# Designing an antibody Fv against a putative pterin-4-alpha-carbinolamine dehydratase

Target, from Chlorobiales: MKTPLLSDSEIQQQLASLNGWTINGTVLEKKFSFVYKQGEPSPFMRGLFLVERIASLAEAADHHPDITLTYPAVTVQLTTHDSGGLTEKDFALAKRIDLIG

Starting Fv, with heavy (HC) and light (LC) chains each numbered sequentially: VH: DVQLQESGPSLVKPSQTLSLTCSVTGDSKVLQFVSWIRKFPGNRLEYMGYVTYGGSTYYNPSLKSRISITRDTSKNQYYLDLNSVTTEDTATYYCANLGLGYWGQGTLVTVSA VL: DIVLTQSPATLSVTPGNSVSLSCRASQSISKDLHWYQQKSHESPRLLIKFISELDSGIPSRFSGSGSGTDFTLSINSVETEDFGMYFCQQDKERPSTFGGGTKLEIK

The two are predicted to dock like this:
């Protein structure tokens, strides 16, 4: 049984509670940018720490984003492939990711 | 708060392209959807389409070959182009974020020879 | 396209009385039915989303109900600022569509 797709109104409502996420086609996406700060790990290492925390949330949810780590940024892309678009699973995980801070 | 404001010509000749701009100002919150809606004389509302911040679009099939909705995120502006207009395109045009309930003030566009 | 039929077209009411406005859909709608108010020379204002959820800042005298094809906007004890047009909107199926509106006017 596939998870139902969200309607445009449902997507817009869910986006209202998120911070910094965008819609690109059937993908919910957020980019986290890092700049050098004295006394902190490099942007690349802070990004890696974020990837590990996101991976833990994804594993617990049994729903896995595509994650891209570059030196200054982490890009997280969510979609529900089996359903062919955005579902509650994508937004639920995005909300948990926003709580990492 | 976020504010939306439509701008563009109030009079367009038949067969020309109607071009409108929606300027978004205020709060740091970035709008992920900007929709265009028009209200005809007689109070009929028509949903025209949207563009997302990421650039994805949807167009009402009734307008599909005539409509283009685009954006410039660096200017925080969103654009409506409606080609080959006729007098039946006379309406008040609104830009809106429907999820947050934000609407521009609307701009009346009259299509007349 | 899903057609939304609003009735009555015009509703005259004395302030203090309560009214109900009808929106009927040409086919079953899930929860994606929304209500807007539009006063003269103003933009539409979202009142109720998803059948019955009041938008932020909307007075509690407004309420929504319904299911399937039949939906109702109720205004308990109409106030003078409530006069104007009311539209329903569906977003279950593309394209999104609006009802023809009900004009609420002073009796």
């Amino acid at each position: 049984m596939k998870t139902p797709l969200l309607s445009d109104s449902e997507i817009q409502q869910q986006l209202a509670s998120l911070n910094g996420w965008t819609i690109n086609g059937t993908v919910l996406e957020k980019k986290f940018s890092f700049v050098y700060k004295q006394g902190e790990p490099s942007p690349f290492m802070r990004g890696l720490f974020l990837v590990e925390r996101i991976a833990s949330l994804a594993e617990a949810a049994d729903h896995h984003p595509d994650i891209t780590l570059t030196y200054p940024a982490v890009t997280v892309q969510l979609t529900t492939h089996d359903s062919g678009g955005l579902t509650e699973k994508d937004f639920a995980l995005a909300k948990r990711i926003d709580l990492i801070g | 708060d976020v504010q939306l404001q439509e701008s563009g010509p109030s009079l367009v000749k038949p067969s020309q392209t109607l071009s409108l701009t929606c300027s978004v100002t205020g709060d740091s919150k970035v709008l992920q959807f900007v929709s265009w809606i028009r209200k005809f004389p007689g109070n009929r509302l028509e949903y025209m389409g949207y563009v997302t911040y990421g650039g994805s679009t949807y167009y009402n099939p009734s307008l599909k070959s005539r409509i283009s909705i685009t954006r410039d995120t660096s200017k925080n502006q969103y654009y409506l182009d409606l080609n080959s207009v006729t007098t039946e395109d006379t309406a008040t045009y609104y830009c809106a974020n429907l999820g947050l309930g934000y609407w521009g003030q609307g701009t009346l566009v009259t299509v007349s020879a | 396209d899903i057609v939304l039929t609003q009735s009555p077209a015009t509703l005259s009411v004395t302030p203090g009385n309560s009214v109900s406005l009808s929106c009927r859909a040409s086919q079953s709608i899930s929860k994606d039915l929304h209500w807007y108010q539009q006063k003269s020379h103003e933009s539409p204002r979202l009142l109720i989303k998803f059948i019955s959820e009041l938008d932020s800042g909307i007075p509690s005298r407004f309420s929504g109900s319904g299911s399937g094809t039949d939906f109702t906007l109720s205004i308990n004890s109409v106030e003078t600022e409530d006069f104007g047009m009311y539209f329903c909107q569906q977003d279950k199926e593309r394209p999104s569509t609006f009802g023809g509106g009900t004009k609420l006017e002073i009796k």

None of these binders has been made or tested, and all structures and binding effects are predictions.

## Step 1: HC Phe33 to Ser, LC Arg94 to Gln

Problem: What follows from removing a CDR-H1 ring and a CDR-L3 charge?

Solution: Predicted binding is far weaker, and the model cannot place the variant reliably. HC Phe33 originally packs against target Ile11, Gln12 and Ile23, while LC Arg94 forms a salt bridge with target Asp8. Serine probably cannot cover that patch, and glutamine lacks the charge.

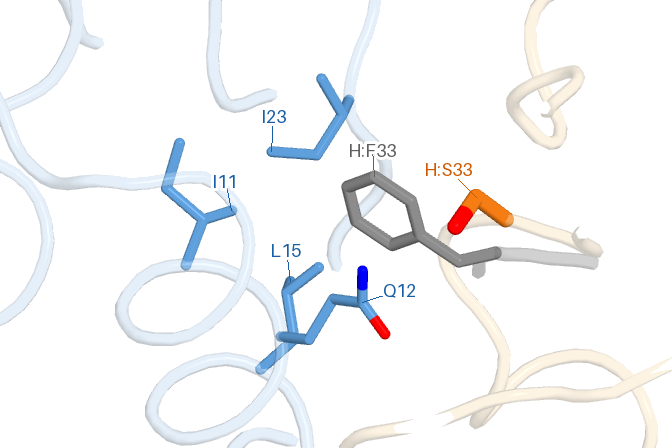
HC Phe33 to Ser, overlaid on the earlier pose near target Ile11, Gln12 and Ile23, with the old side chain gray, the new orange and target residues blue. In every panel, a dashed line is a polar contact in that particular model; the text follows the consensus of the predictions, so the two can differ.

## Step 2: HC Phe33 to Leu, HC Gly99 to Gln, LC His34 to Asn

Problem: How do these changes in CDR-H1, CDR-H3 and CDR-L1 fare?

Solution: The variant underperforms in silico, with an uncertain pose. Leucine is hydrophobic but may fill the ring's space poorly. Also at risk are hydrogen bonds from the HC Gly99 backbone to target Gln12 and from LC His34 to target Ser9.

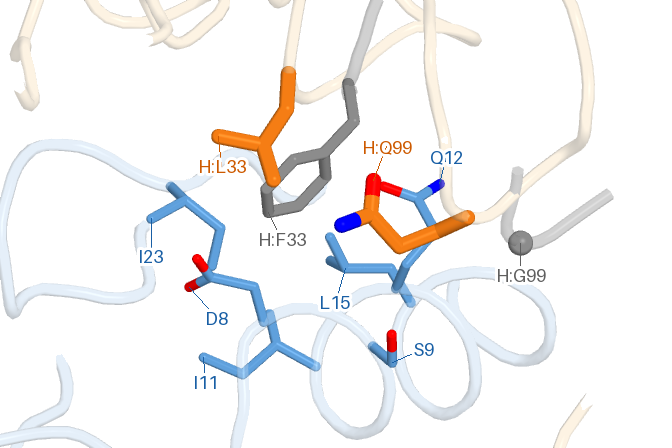
HC Phe33 to Leu and Gly99 to Gln near target Ser9, Ile11, Gln12 and Ile23.

## Step 3: HC Phe33 to Tyr, HC Thr52 to Leu, HC Gly99 to Ala

Problem: What does added bulk in all three HC loops do?

Solution: It is expected to reduce affinity sharply, and no dependable pose emerges. HC Thr52 packs against target Ile23 and hydrogen-bonds to its backbone, a bond leucine's side chain cannot make. The other two changes may also contribute.

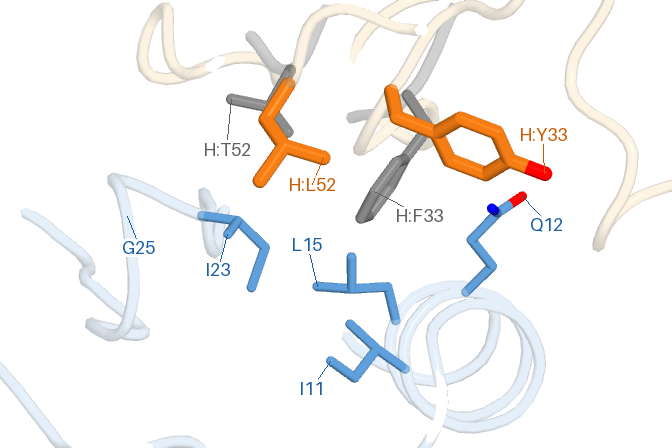
HC Phe33 to Tyr and Thr52 to Leu, overlaid on the earlier pose near target Ile11, Gln12 and Ile23.

## Step 4: HC Gly99 to Lys, LC Asp91 to Glu

Problem: What happens with longer, charged side chains in both CDR3 loops?

Solution: Predicted binding is weaker. HC Lys99 touches target Ser9 and Gln12 but loses glycine's backbone bond to Gln12. LC Glu91 still hydrogen-bonds to target Ser9, though no longer to its backbone. These backbone bonds may be worth more than the new packing.

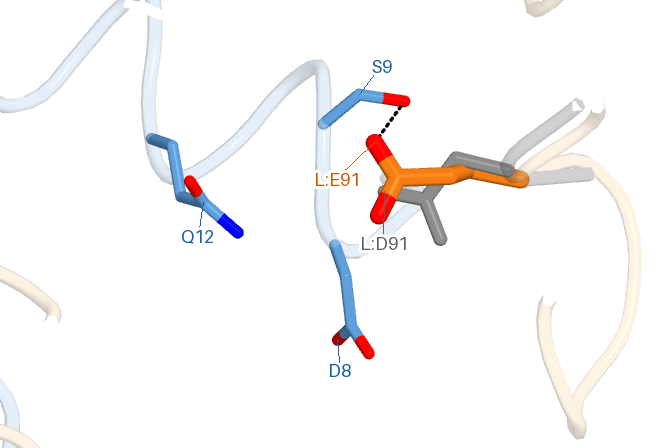
LC Asp91 to Glu near target Asp8, Ser9 and Gln12.

## Step 5: HC Val30 to Arg, HC Gly54 to Ser, LC Asp32 to Tyr

Problem: How does this combination in CDR-H1, CDR-H2 and CDR-L1 compare with the running best?

Solution: Predicted binding is about the same, so the starting design stays. HC Ser54 gains a bond to the target Ile23 backbone, while HC Arg30 makes no lasting contact. LC Tyr32 replaces an acid near target Glu10 and hydrogen-bonds to that residue. Contacts lost with target Ser9 may offset these gains.

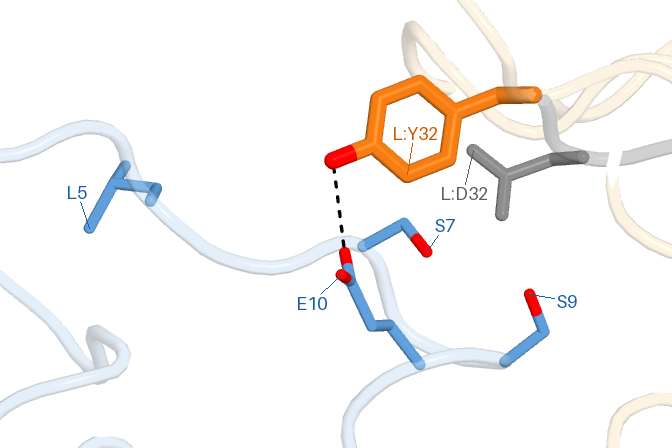
LC Asp32 to Tyr near target Ser7, Ser9 and Glu10.

## Step 6: HC Phe33 to Leu, LC Asp32 to Tyr

Problem: What comes of pairing these two CDR1 changes?

Solution: The pair is expected to reduce affinity, and its placement is uncertain. LC Tyr32 appears in the neutral step 5, so suspicion falls on losing the HC ring against target Ile11 and Ile23.

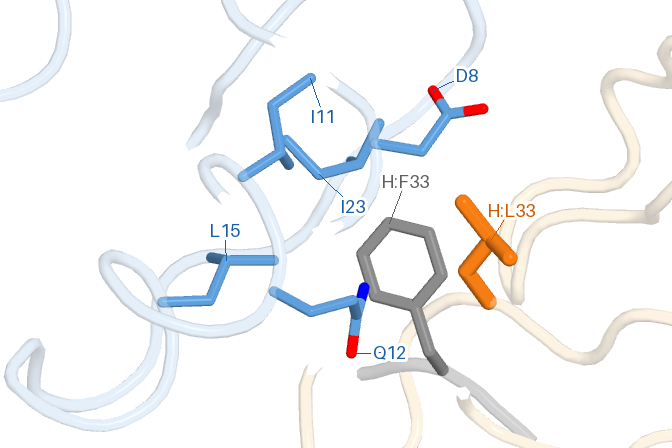
HC Phe33 to Leu near target Ile11, Gln12 and Ile23.

## Step 7: HC Ser56 to Gln, LC Asp91 to Leu

Problem: How do larger side chains fare at these CDR-H2 and CDR-L3 positions?

Solution: They underperform badly in silico, leaving no trustworthy pose. Leucine cannot reproduce the hydrogen bonds from LC Asp91 to target Ser9. Glutamine may be too long to copy the bond from HC Ser56 to the target Gly25 backbone.

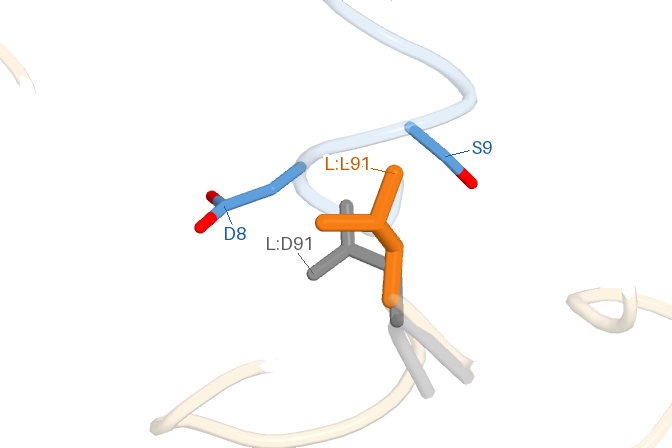
LC Asp91 to Leu near target Asp8 and Ser9.

## Step 8: HC Leu31 to Arg, HC Gly54 to Ser, LC Asp32 to His

Problem: What do these changes in CDR-H1, CDR-H2 and CDR-L1 do together?

Solution: Predicted binding is stronger, and this becomes the running best. HC Ser54 again bonds to the target Ile23 backbone, and the CDR-H3 backbone gains bonds to target Gln12 and Gln13. LC His32 gives up a bond to target Ser7 but probably relieves repulsion from Glu10. HC Arg31 has no stable contact, and no single change can be credited.

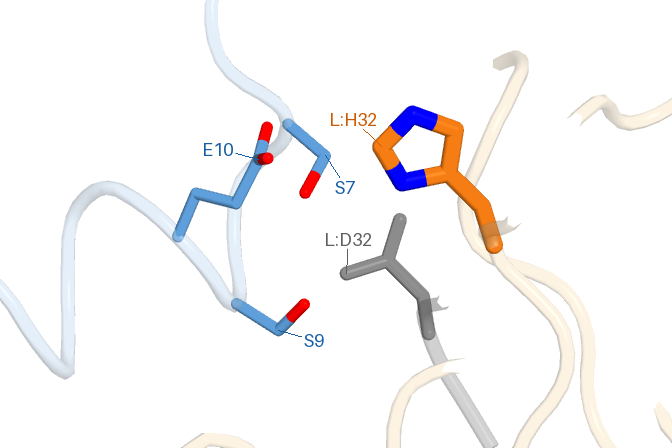
LC Asp32 to His near target Ser7, Ser9 and Glu10.

## Step 9: HC Gly99 to Ala, LC Lys49 to Arg, LC Arg94 to Glu

Problem: How does a CDR-L3 charge reversal fare alongside small CDR-H3 and framework changes?

Solution: Predicted binding is much weaker, and the pose is unresolved. LC Glu94 would face target Asp8 with a like charge. HC Ala99 may disturb backbone bonds to target Gln12 and Gln13, whereas LC Lys49 has only a glancing contact to lose.

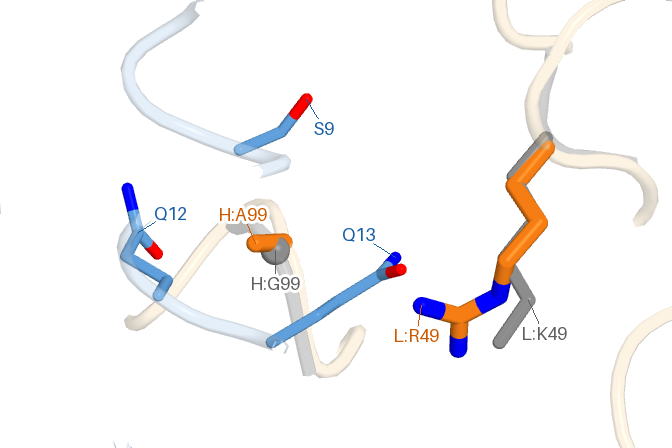
HC Gly99 to Ala and LC Lys49 to Arg, overlaid on the earlier pose near target Ser9, Gln12 and Gln13.

## Step 10: HC Gln32 to Glu, HC Phe33 to Tyr, LC Arg94 to Lys

Problem: What is the effect of three conservative changes in CDR-H1 and CDR-L3?

Solution: They are expected to reduce affinity. LC Lys94 keeps the salt bridge to target Asp8, HC Tyr33 packs on the target helix, and HC Glu32 bonds to target Thr22. However, HC Thr52 loses both its bond and its packing with target Ile23, a plausible cost.

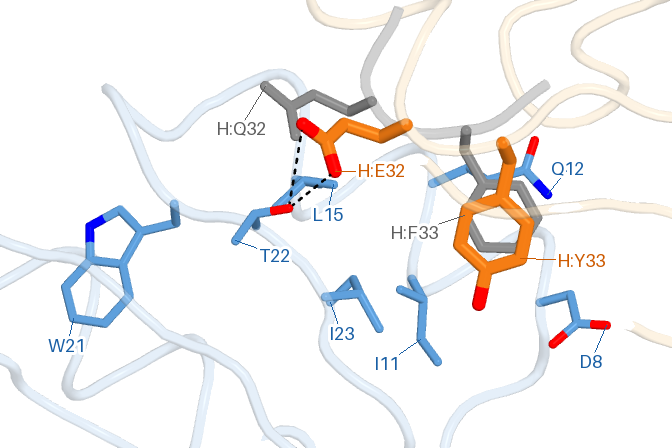
HC Gln32 to Glu and Phe33 to Tyr near target Asp8, Gln12, Leu15 and Thr22.

## Step 11: HC Ser54 to Gly, HC Leu98 to Asn, LC Ser52 to Asp

Problem: What happens when CDR-H2 regains its glycine while CDR-H3 and CDR-L2 change?

Solution: The variant underperforms by a wide margin in silico and cannot be positioned reliably. Glycine lacks the hydroxyl that bonds to target Ile23, but the starting design has a pose without it. HC Asn98 may additionally unsettle a backbone bond to target Gln12. LC Ser52 has no regular contact to lose.

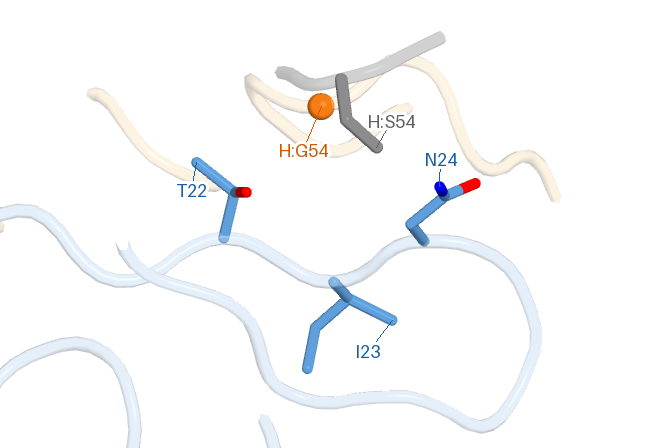
HC Ser54 to Gly near target Thr22, Ile23 and Asn24.

## Step 12: HC Tyr53 to Arg, HC Leu100 to Tyr

Problem: How do a CDR-H2 charge and a CDR-H3 ring affect the running best?

Solution: Predicted binding is far weaker, with no clear docking arrangement. HC Leu100 rests against target Gln13 and Ala16, where a rigid tyrosine may fit poorly. HC Tyr53 only grazes target Thr22, though its replacement could also matter.

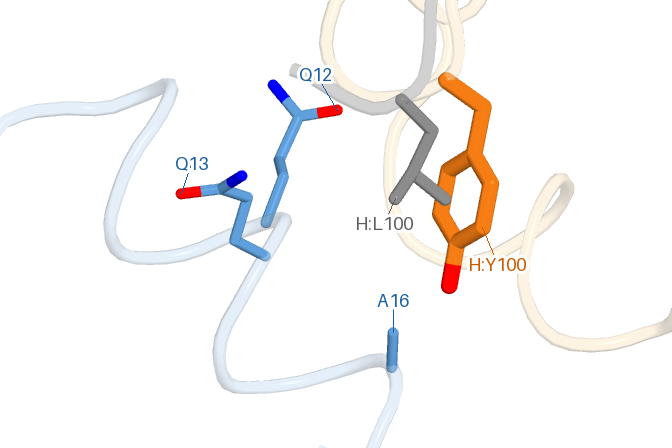
HC Leu100 to Tyr near target Gln12, Gln13 and Ala16.

## Step 13: HC Tyr50 to Pro, HC Tyr53 to Lys, HC Ser54 to Val

Problem: What results from three changes within CDR-H2?

Solution: The trio underperforms in silico. HC Val54 packs against target Thr22 and Asn24 but, lacking a hydroxyl, loses the Ile23 bond, which may be the cost. HC Pro50 loses a faint contact with target Asp8, and HC Lys53 merely brushes target Thr22.

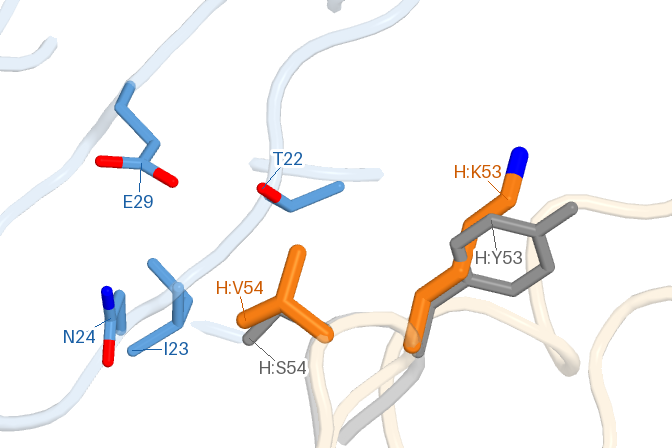
HC Ser54 to Val and Tyr53 to Lys near target Thr22, Ile23 and Asn24.

## Step 14: HC Lys29 to Glu, HC Leu100 to Asp

Problem: How do new acids in CDR-H1 and CDR-H3 fare?

Solution: They are expected to reduce affinity greatly, and the pose becomes doubtful. HC Lys29 hydrogen-bonds to the backbone of target Ala16 and Leu18, whose carbonyls suit a donor that glutamate cannot supply. HC Asp100 would replace hydrophobic packing on target Ala16 with a charge.

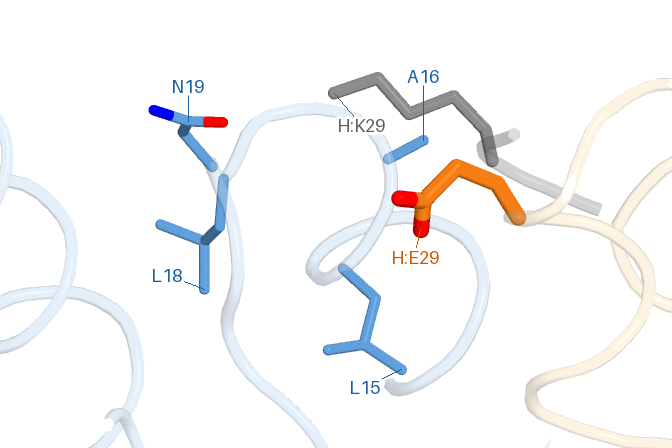
HC Lys29 to Glu near target Ala16, Leu18 and Asn19.

## Step 15: HC Tyr50 to Phe, LC Ser52 to Asn

Problem: What do these modest changes in the two CDR2 loops do?

Solution: The pair outperforms the running best in silico and replaces it. Their own contacts do not explain why: HC Phe50 only skims target Asp8, as tyrosine does, and LC Asn52 makes no persistent contact. The effect may be indirect, since HC Gln32 and Ser54 gain bonds to target Thr22.

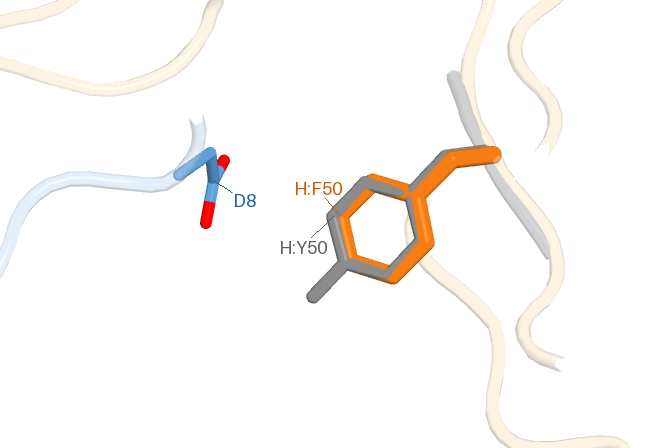
HC Tyr50 to Phe near target Asp8.

## Step 16: HC Ser56 to Thr, LC Asp55 to Asn

Problem: What follows from adding a methyl in CDR-H2 and removing a charge in CDR-L2?

Solution: Predicted binding is essentially unchanged, and neither change is kept. HC Thr56 retains the hydroxyl that bonds to the target Gly25 backbone, and its packing shifts from Asn24 to Gly25. LC position 55 has no stable contact either way.

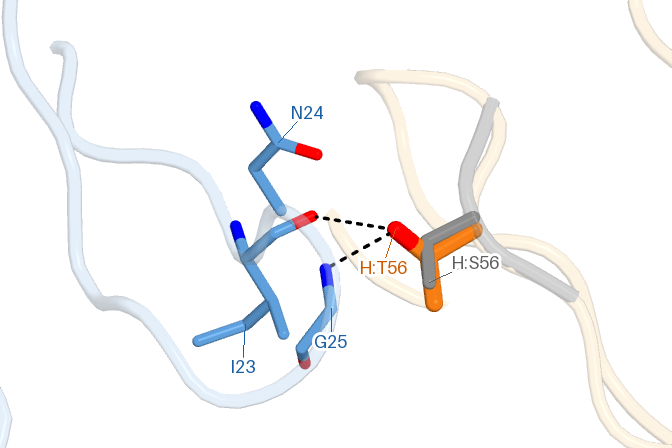
HC Ser56 to Thr near target Ile23, Asn24 and Gly25.

## Step 17: HC Val34 to Trp, HC Ser56 to Thr

Problem: How does the same threonine fare with a bulky CDR-H1 change?

Solution: This pairing is expected to enhance affinity and becomes the running best. HC Thr56 makes the same contacts as in step 16, which points tentatively to HC Trp34. The tryptophan has no lasting target contact but may reshape its loop: HC Lys29 and Arg31 now bond to the target Gly20 backbone, while bonds to target Leu18 and Thr22 disappear.

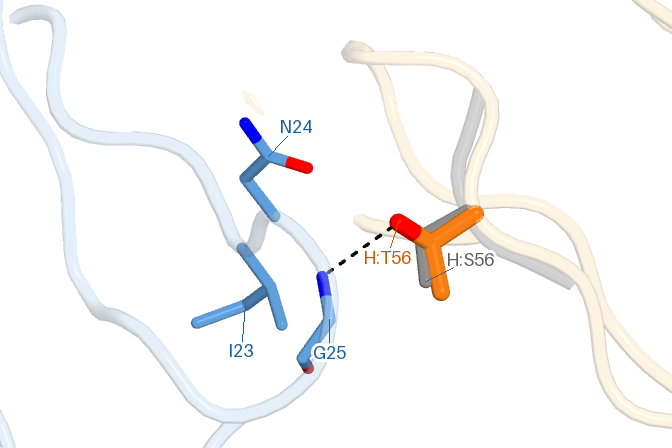
HC Ser56 to Thr near target Ile23, Asn24 and Gly25.

## Step 18: HC Gln32 to Leu, LC His32 to Phe

Problem: What happens when both CDR1 loops become more hydrophobic?

Solution: Predicted binding is weaker. HC Leu32 packs against target Leu15 and Ala16, and LC Phe32 against target Ser7 and Glu10. However, the target Gln12 loses bonds from HC Gln32 and Gly99, and a new one from HC Asn97 apparently does not compensate.

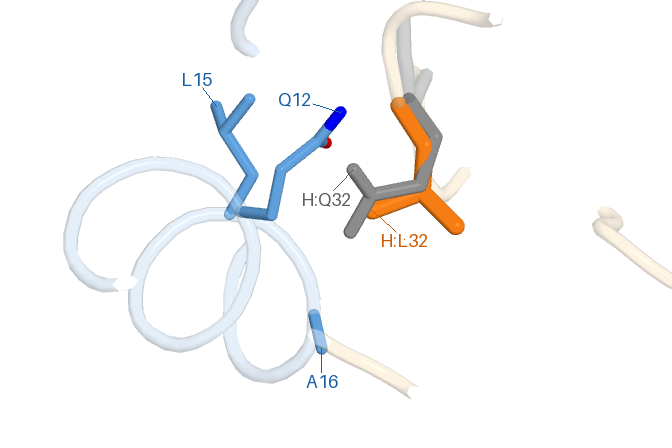
HC Gln32 to Leu near target Gln12, Leu15 and Ala16.

## The final design

The best design comes from step 17 and far outperforms the start in silico, with a confidently modelled interface. It carries HC Arg31, Trp34, Phe50, Ser54 and Thr56, plus LC His32 and Asn52.

Final sequence: VH: DVQLQESGPSLVKPSQTLSLTCSVTGDSKVRQFWSWIRKFPGNRLEYMGFVTYSGTTYYNPSLKSRISITRDTSKNQYYLDLNSVTTEDTATYYCANLGLGYWGQGTLVTVSA VL: DIVLTQSPATLSVTPGNSVSLSCRASQSISKHLHWYQQKSHESPRLLIKFINELDSGIPSRFSGSGSGTDFTLSINSVETEDFGMYFCQQDKERPSTFGGGTKLEIK

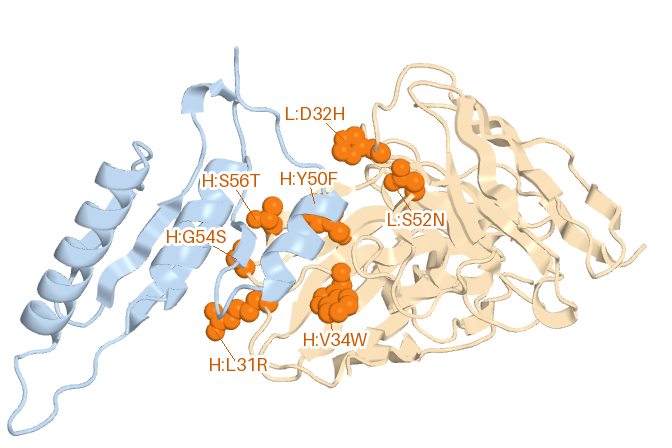
The final complex, with the target pale blue, the binder pale orange and side chains that differ from the start as orange spheres.

## What this target wants from a binder

Because every step combines changes, these preferences are inferences. Along the target helix, the predictions favor phenylalanine at HC 33, bridging Ile11 and Leu15 to strand residue Ile23. They also favor glutamine at HC 32 for Gln12, glycine at HC 99 for backbone bonds to Gln12 and Gln13, and leucine at HC 100 against Ala16.

At the helix's acidic start, they favor LC Arg94 opposite target Asp8, LC Lys31 opposite Glu10, and a short acceptor, LC Asp91, for Ser7 and Ser9. Histidine appears to suit LC 32.

Along the target strand and its flanking loops, they favor small hydroxyl side chains at HC 52, 54 and 56 for the backbone of Ile23 and Gly25. HC Lys29 and Arg31 engage target Gly20, possibly helped indirectly by HC Trp34.

The predictions argue against replacing HC Phe33 or Gly99, putting acids at HC 29, HC 100 or LC 94, and trading backbone hydrogen bonds for extra packing.